# Mutating a nanobody against a syntaxin-like protein

The target is the syntaxin-like protein-domain-containing protein of *Syncephalis pseudoplumigaleata*.

Target sequence: MSFYDLEAGLSAGASTPANALRSGLQSHDPAYTELISRIQTRVLTSNSNNTRIQRLIQRLGTHNDSPKNHDELHTLLEETHKLVCDTMADIKRLGSFPGKTPQEMKARKVEQQRLSRDYQMVIDKFKGAQQFAAERLQTLKIRAEAQHKLNANIRLQQVMENDITFNESMIQQRDE

Starting nanobody, numbered sequentially along the chain: EVQLVESGGGLVQAGGSLRLSCVASGITIENLWMAWYRQPPGNERDWVATITPGGTGYADSVKGRFTVSRDNAKNTLYLQMNSLEPEDTATYYCWDNDDDIWGQGTLVTVSS

The predicted pose of the binder on its target:
């Protein structure tokens, strides 16, 4: 399976959360509207970052590879990891704007659940990219450098596993 | 089945305090979206306070005077009501948004 097959699936689903948010804008709650808008922007940026990560991974170990390519990939993985954590925190913060009526509260809970499901697709793509990058970089570093570099690959893998476990517990708790 | 049981209502003088409790059975409340509503005599139910994993929210009329909280070990939702006013007189209901379940209500009467 190529990286581009996963990318096509994410692109097809991106417009649905925006349509749901239009009905939320009719509530006249500026703080809620601003939070929804920030989440949407962060989802778009996360998707863009996943695409860039995939392109950088495809260069690893090829004639187009360079030390600059490795540095860019590392930086982008770190930036995207932080963005994922921040986006999940924002989705959780939607609970600070529950609405005033039972009808509004039900609708806002459904909206939070929908955004969580939509963002999980982005997280899963990022998880796969993190794991693949760590394995490829470890293989390349073993060929080119001594055991000293092995510790960096291990830390990257542990960070990814911790983040994924946290997100899975949040999603699983709500999808019952 | 799932039940919510409110208690702690009663007669209190203006300026006084009460703490309402809502004990849940058949569910674990820790991560639910839950709220307090009140129904003044002859009026519709009004929102009072909400608690979710993301935080709490309050109606303007009760901000600074009422506090919603929960004790997960006791599976109980609380509403601490301070500086009570006669306008706070109502039946107070606990609501579980996730299951769409209401308690039976507890009457609070605030006298002048």
């Amino acid at each position: 399976m190529s990286f581009y097959d996963l990318e096509a699936g994410l692109s097809a689903g991106a417009s649905t959360p925006a349509n749901a948010l239009r009905s939320g804008l009719q509530s006249h709650d500026p703080a809620y509207t601003e939070l929804i808008s920030r989440i949407q922007t962060r989802v778009l940026t996360s998707n863009s970052n996943n695409t860039r990560i995939q392109r950088l991974i495809q260069r690893l170990g090829t004639h187009n590879d360079s030390p600059k390519n490795h540095d860019e990939l590392h930086t982008l993985l770190e930036e995207t990891h932080k963005l994922v954590c921040d986006t999940m925190a924002d989705i959780k913060r939607l609970g600070s704007f529950p609405g005033k009526t039972p009808q509004e509260m039900k609708a806002r809970k459904v909206e939070q659940q929908r955004l969580s499901r939509d963002y999980q697709m982005v997280i899963d793509k990022f998880k796969g990219a993190q794991q693949f990058a760590a394995e490829r970089l470890q293989t390349l570093k073993i060929r080119a450098e001594a055991q000293h570099k092995l510790n960096a690959n291990i830390r990257l893998q542990q960070v990814m596993e911790n983040d994924i476990t946290f997100n899975e517990s949040m999603i699983q708790q709500r999808d019952e | 089945e799932v039940q919510l049981v409110e208690s702690g209502g009663g007669l209190v003088q203006a300026g006084g305090s009460l703490r309402l409790s809502c004990v849940a059975s058949g569910i674990t409340i820790e991560n639910l979206w839950m709220a307090w509503y009140r129904q003044p005599p002859g009026n519709e139910r009004d929102w009072v306070a909400t608690i979710t994993p993301g935080g709490t929210g309050y109606a303007d009329s009760v901000k600074g005077r009422f506090t919603v909280s929960r004790d997960n070990a006791k599976n109980t939702l609380y509403l601490q009501m301070n500086s009570l006013e006669p306008e706070d007189t109502a039946t107070y209901y606990c609501w579980d948004n996730d299951d769409d379940i209401w308690g039976q209500g507890t009457l609070v009467t605030v006298s002048s």

All structures and binding effects described here are computed predictions, not measurements.

## Mutant 1

We start in the binder's CDR3 with Asn97 to Asp and Asp98 to Trp. Asn97 rests against target Met105 and Lys106, while Asp98 forms a salt bridge with target Lys109.

With these mutations, predicted binding appears greatly diminished, and we keep the starting design. No reliable pose emerges. Losing the salt bridge could be responsible, as could placing a carboxylate against a methionine.

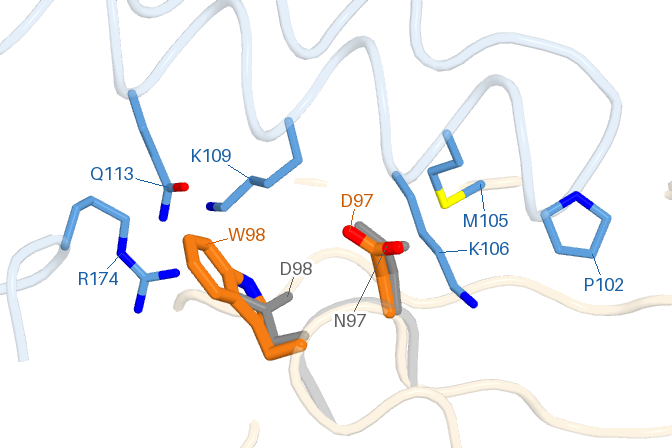
Asn97 to Asp and Asp98 to Trp, overlaid on the earlier pose, with old side chains gray, new ones orange, and target residues, including Met105, Lys106 and Lys109, blue. Here and below, any dashes link polar atoms that lie close in one sampled model; a bond that most other predictions lack is treated as absent in the text.

## Mutant 2

Next come Gly57 to Asn in CDR2 and Trp95 to Phe in CDR3. Gly57 has no steady partner, whereas Trp95 touches target Pro102, Met105 and Lys106.

Predicted binding moves upward, and both mutations carry forward. Asn57 hydrogen-bonds to the backbone of target Ser96 and leans on Pro98. Phe95 keeps target Pro102 and Met105 but lets go of Lys106, and binder Asn97 gains hydrogen bonds to the target backbone at Met105 and Lys106. The benefit may come from the new CDR2 anchor, a better-fitting ring, or both.

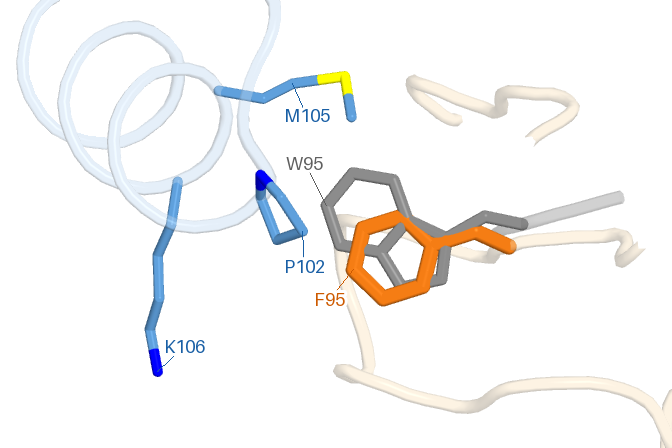
Trp95 to Phe beside target Pro102, Met105 and Lys106.

## Mutant 3

This mutant pairs Gly54 to Phe in CDR2 with Asp98 to Gln. The Gly54 backbone hydrogen-bonds to target Ser96, and Asp98 pairs with target Lys109.

The changes decrease the binder's predicted affinity and are dropped. Phe54 lies against target Lys92, Gly95 and Gln112 without the Ser96 bond, and neutral Gln98 only grazes Lys109. Binder Asn97 also loses its bonds to the target backbone. These polar losses seem to outweigh both the added packing and a salt bridge gained between binder Asp100 and target Lys106.

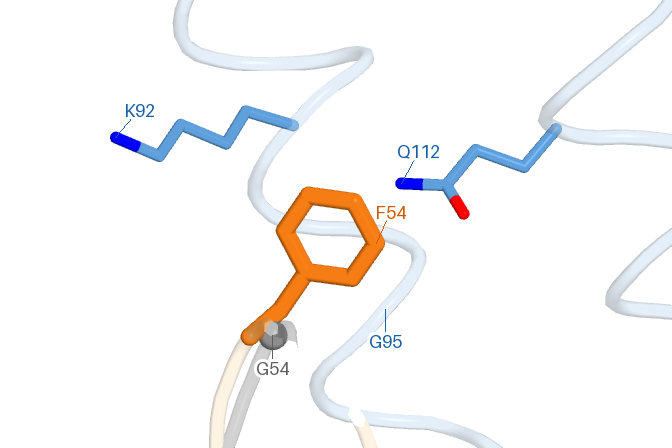
Gly54 to Phe near target Lys92, Gly95 and Gln112, with the old binder overlaid on the new pose.

## Mutant 4

Asn97 to Tyr replaces a residue that touches target Met105 and hydrogen-bonds to the backbone there and at Lys106.

Modelled binding remains comparable, so Asn97 stays. The tyrosine gives up those bonds and settles against target Pro102 and Met105. Nonpolar packing apparently makes up for the lost hydrogen bonding.

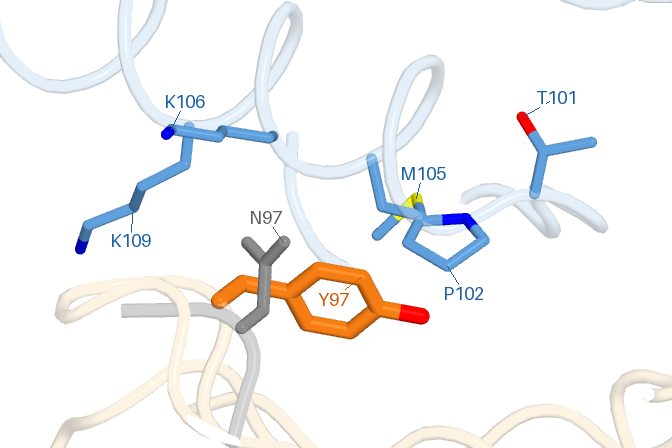
Asn97 to Tyr among target Pro102, Met105, Lys106 and Lys109.

## Mutant 5

Here we have Gly54 to Asn and Phe95 to Asn. Gly54 bonds through its backbone to target Ser96, and Phe95 covers target Pro102 and Met105.

In their presence, computed binding appears sharply diminished, and neither is kept. The binder has no dependable placement. I suspect a small amide cannot replace a ring on that nonpolar patch, although losing glycine's flexibility may also matter.

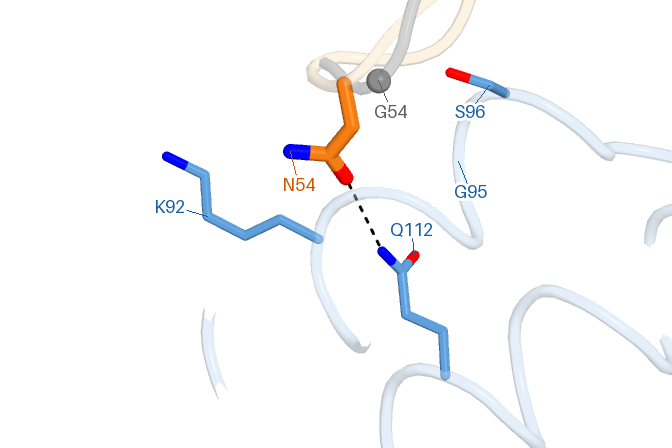
Gly54 to Asn near target Lys92, Gly95, Ser96 and Gln112.

## Mutant 6

Phe95 to Trp restores the original ring, alongside Asn97 to Leu. Phe95 contacts target Pro102 and Met105, and Asn97 bonds to the target backbone at Met105 and Lys106.

The predicted direction for binding is downward, so the best design so far stands. Trp95 touches the same partners as phenylalanine, while Leu97 trades the hydrogen bonds for packing along target Met105, Lys106 and Lys109. Binder Trp33 loses Met105, which suggests that the bulkier pair disturbs the fit around that methionine.

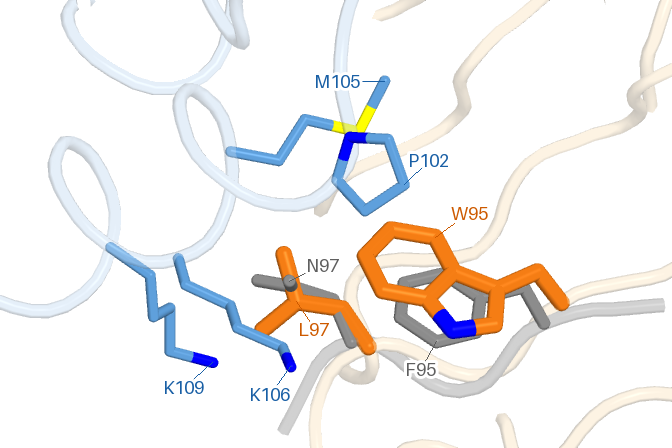
Phe95 to Trp and Asn97 to Leu beside target Pro102, Met105, Lys106 and Lys109.

## Mutant 7

Trp33 to Gly in CDR1 comes with Asn57 to Tyr. Trp33 spans target Gly95, Pro98, Met105, Arg108 and Lys109, while Asn57 engages target Ser96 and Pro98.

Together they greatly decrease the expected affinity and are discarded. No convincing complex is found. Removing the indole probably empties the centre of the interface, but I cannot separate that from replacing Asn57.

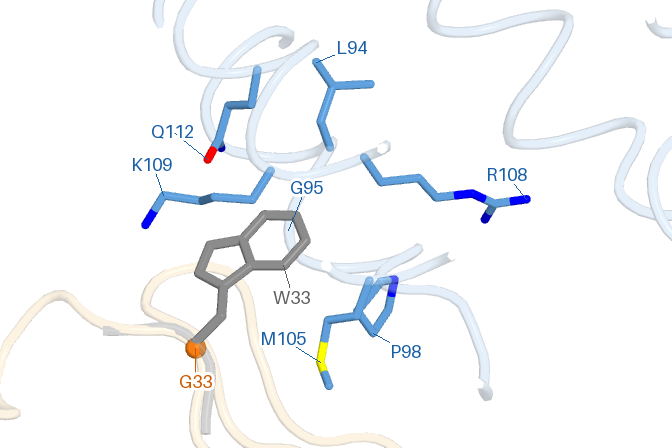
Trp33 to Gly, overlaid on the earlier pose, amid target Gly95, Pro98, Met105, Arg108 and Lys109.

## Mutant 8

Now take Thr50 to Asp in CDR2 and Asn97 to Lys. Thr50 sits against target Pro98, and Asn97 bonds to the backbone of target Met105 and Lys106.

Predicted binding deteriorates severely, with no trustworthy pose, and we keep neither. Both charges would lie near nonpolar side chains, where shedding water is likely costly. Target Lys106 and Lys109 may also repel the new lysine.

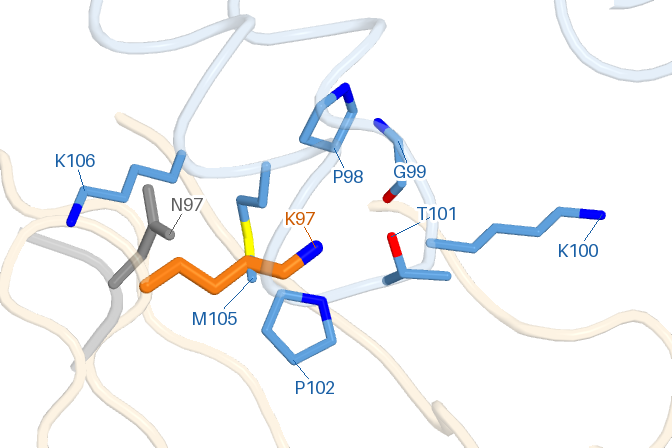
Asn97 to Lys, overlaid on the earlier pose, near target Pro102, Met105 and Lys106.

## Mutant 9

Phe95 to Glu changes only the residue lying on target Pro102 and Met105.

With glutamate present, modelled binding appears much weaker, so Phe95 stays. The binder cannot be placed reliably, and this time one position accounts for it. As with the asparagine in mutant 5, a polar group seems a poor substitute for an aromatic face against proline and methionine.

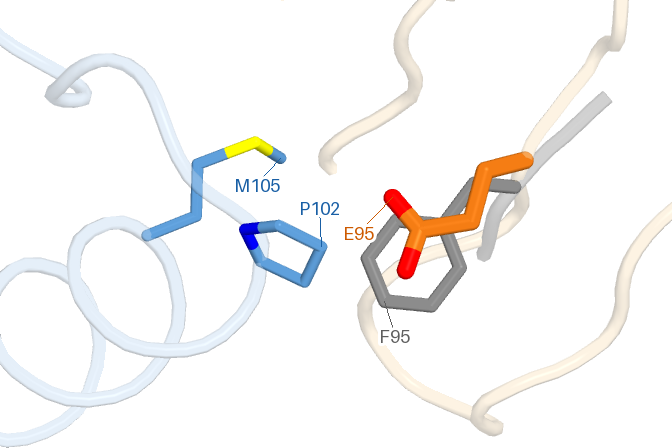
Phe95 to Glu beside target Pro102 and Met105.

## Mutant 10

Thr50 to Asn is combined with Asn97 to Leu. Thr50 touches target Pro98, while Asn97 holds the target backbone at Met105 and Lys106.

Computed binding goes up, making this the best design so far. Asn50 retains Pro98 and adds a hydrogen bond to the backbone of target Gly99. Leu97 lies along target Met105, Lys106 and Lys109, although binder Phe95 loses Met105. Leucine also appears in mutant 6, so the different result presumably reflects its company: Asn50, the smaller ring at 95, or both.

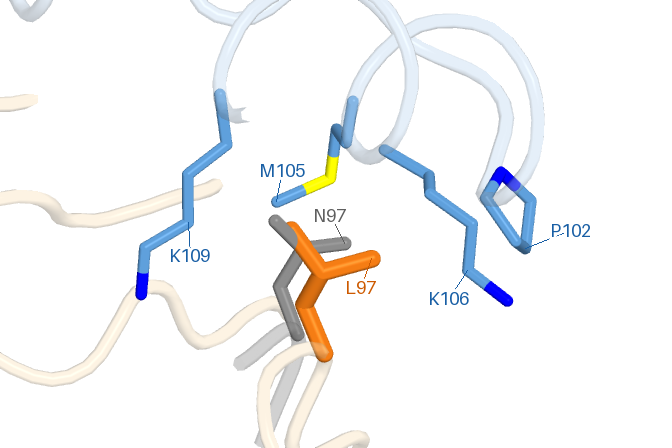
Asn97 to Leu beside target Pro102, Met105, Lys106 and Lys109.

## Mutant 11

The mutations are Ala35 to Phe in CDR1 and Thr52 to Asn in CDR2. Ala35 touches target Met105, and Thr52 contacts target Pro98 and hydrogen-bonds to the Gly95 backbone.

The pair steeply decreases predicted affinity and is set aside. The pose moves: Phe35 reaches target Pro98 and Met105, Asn52 finds no stable partner, and binder Trp33 loses target Gly95, Pro98 and Met105. The new ring may displace Trp33 just as the Thr52 anchor disappears.

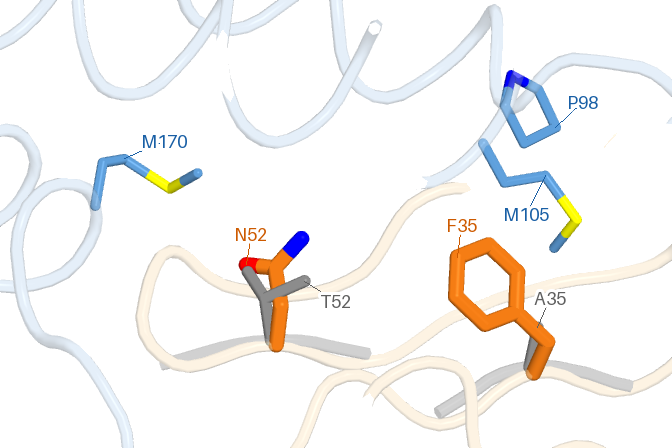
Ala35 to Phe and Thr52 to Asn with target Pro98, Met105 and Met170, the old binder overlaid on the new pose.

## Mutant 12

Leu97 to Val alters the side chain running along target Met105, Lys106 and Lys109.

Expected binding deteriorates, and Leu97 is retained. Valine reaches only Met105, which binder Trp33 no longer touches. Being nonpolar seems insufficient here, since the shorter, beta-branched residue misses the lysines, whose aliphatic stems probably offer useful packing.

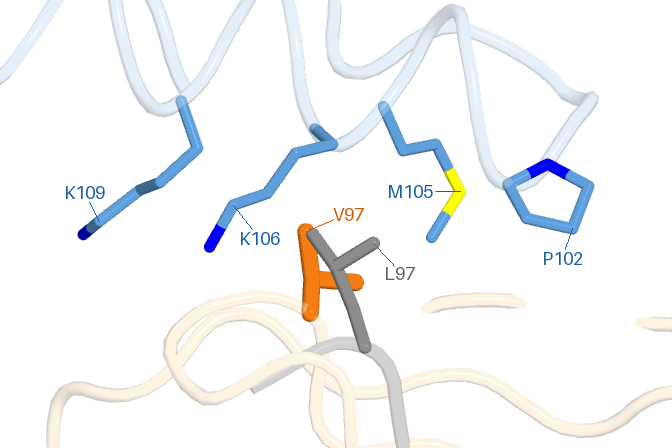
Leu97 to Val beside target Pro102, Met105, Lys106 and Lys109.

## Mutant 13

Asn50 to Gly accompanies Asp98 to Asn. Asn50 engages target Pro98 and the Gly99 backbone, and Asp98 makes the salt bridge to target Lys109.

With both in place, predicted binding appears diminished, so neither carries forward. Gly50 scarcely reaches Pro98, and Asn98 merely brushes Lys109. The binder shifts, losing its Gly54 bond to target Ser96. Asparagine preserves aspartate's shape, so the faded Lys109 contact points toward charge, though the missing side chain at 50 could equally explain the decline.

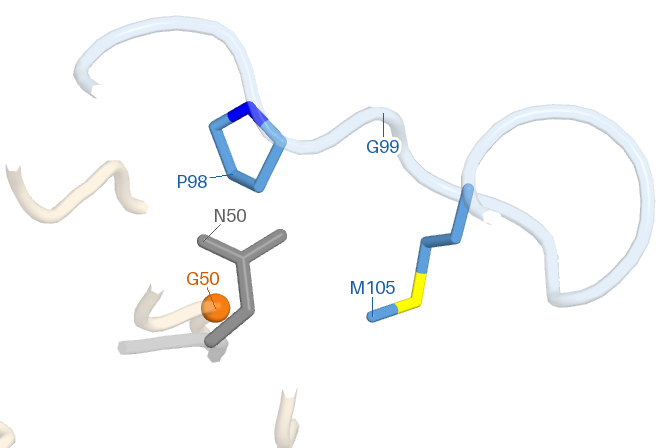
Asn50 to Gly near target Pro98, Gly99 and Met105.

## Mutant 14

Here Asn57 to Thr joins Asp98 to Leu. Asn57 bonds to the backbone of target Ser96 and touches Pro98, while Asp98 pairs with target Lys109.

Modelled binding heads sharply downward, without a credible pose, and both are dropped. Threonine may be too short for the backbone bond, and leucine cannot form a salt bridge. Either loss could contribute.

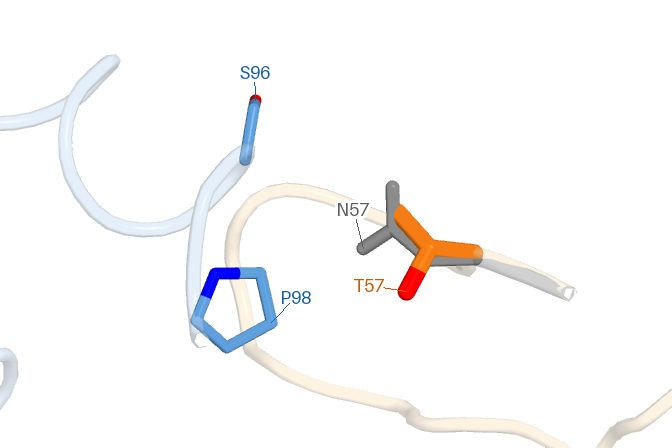
Asn57 to Thr, overlaid on the earlier pose, beside target Ser96 and Pro98.

## Mutant 15

Gly54 to Glu adds a side chain where the CDR2 backbone hydrogen-bonds to target Ser96.

This change increases the binder's predicted affinity and is kept. The backbone bond gives way to packing against target Lys92, Gly95 and Ser96. Phenylalanine also adds packing in mutant 3, but there the Asp98 mutation clouds the comparison. Glutamate's charge may suit nearby Lys92, although no salt bridge is modelled.

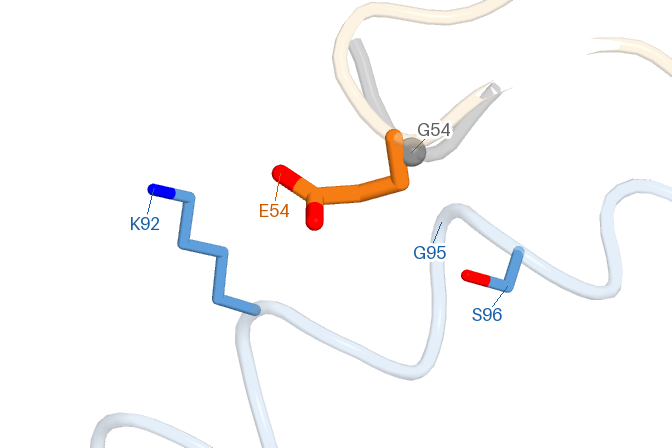
Gly54 to Glu near target Lys92, Gly95 and Ser96, with the old binder overlaid on the new pose.

## What this target wants

The best design overall is mutant 15, carrying Thr50 to Asn, Gly54 to Glu, Gly57 to Asn, Trp95 to Phe and Asn97 to Leu. It is predicted to bind far better than the start, with a confidently modelled interface.

Final sequence: EVQLVESGGGLVQAGGSLRLSCVASGITIENLWMAWYRQPPGNERDWVANITPEGTNYADSVKGRFTVSRDNAKNTLYLQMNSLEPEDTATYYCFDLDDDIWGQGTLVTVSS

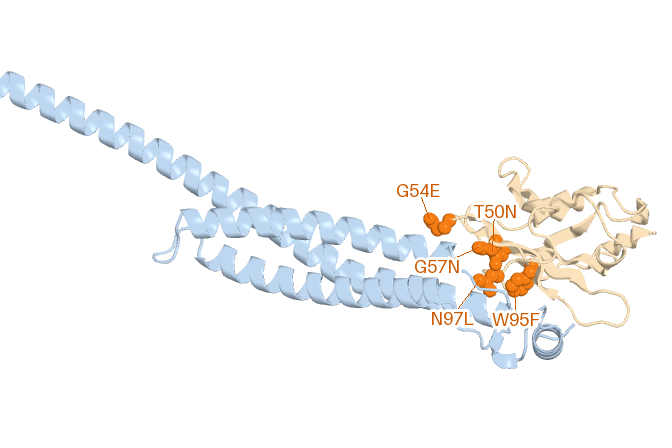
The final complex, with the target pale blue, the binder pale orange, and side chains that differ from the start as orange spheres.

The predictions favor nonpolar cover over target Pro98, Pro102 and Met105. The binder supplies a broad Trp33, a small Ala35, an aromatic Phe95 and a Leu97 long enough to reach the target's lysines, with framework Tyr37 and Trp102 also meeting target Pro102.

Around that core, they favor hydrogen bonds from binder Asn50, Thr52 and Asn57 to the target backbone at Gly99, Gly95 and Ser96, respectively. They also favor acidic binder residues near target lysines: Glu54 by Lys92, and Asp98 by Lys109.

The clearest things to avoid are glutamate at binder position 95 and shortening Leu97 to valine, each tested alone. Removing Trp33, enlarging Ala35, charging positions 50 and 97, and giving up Asp98 or those hydrogen-bonding residues also look unfavorable, though these predictions come only from paired mutations.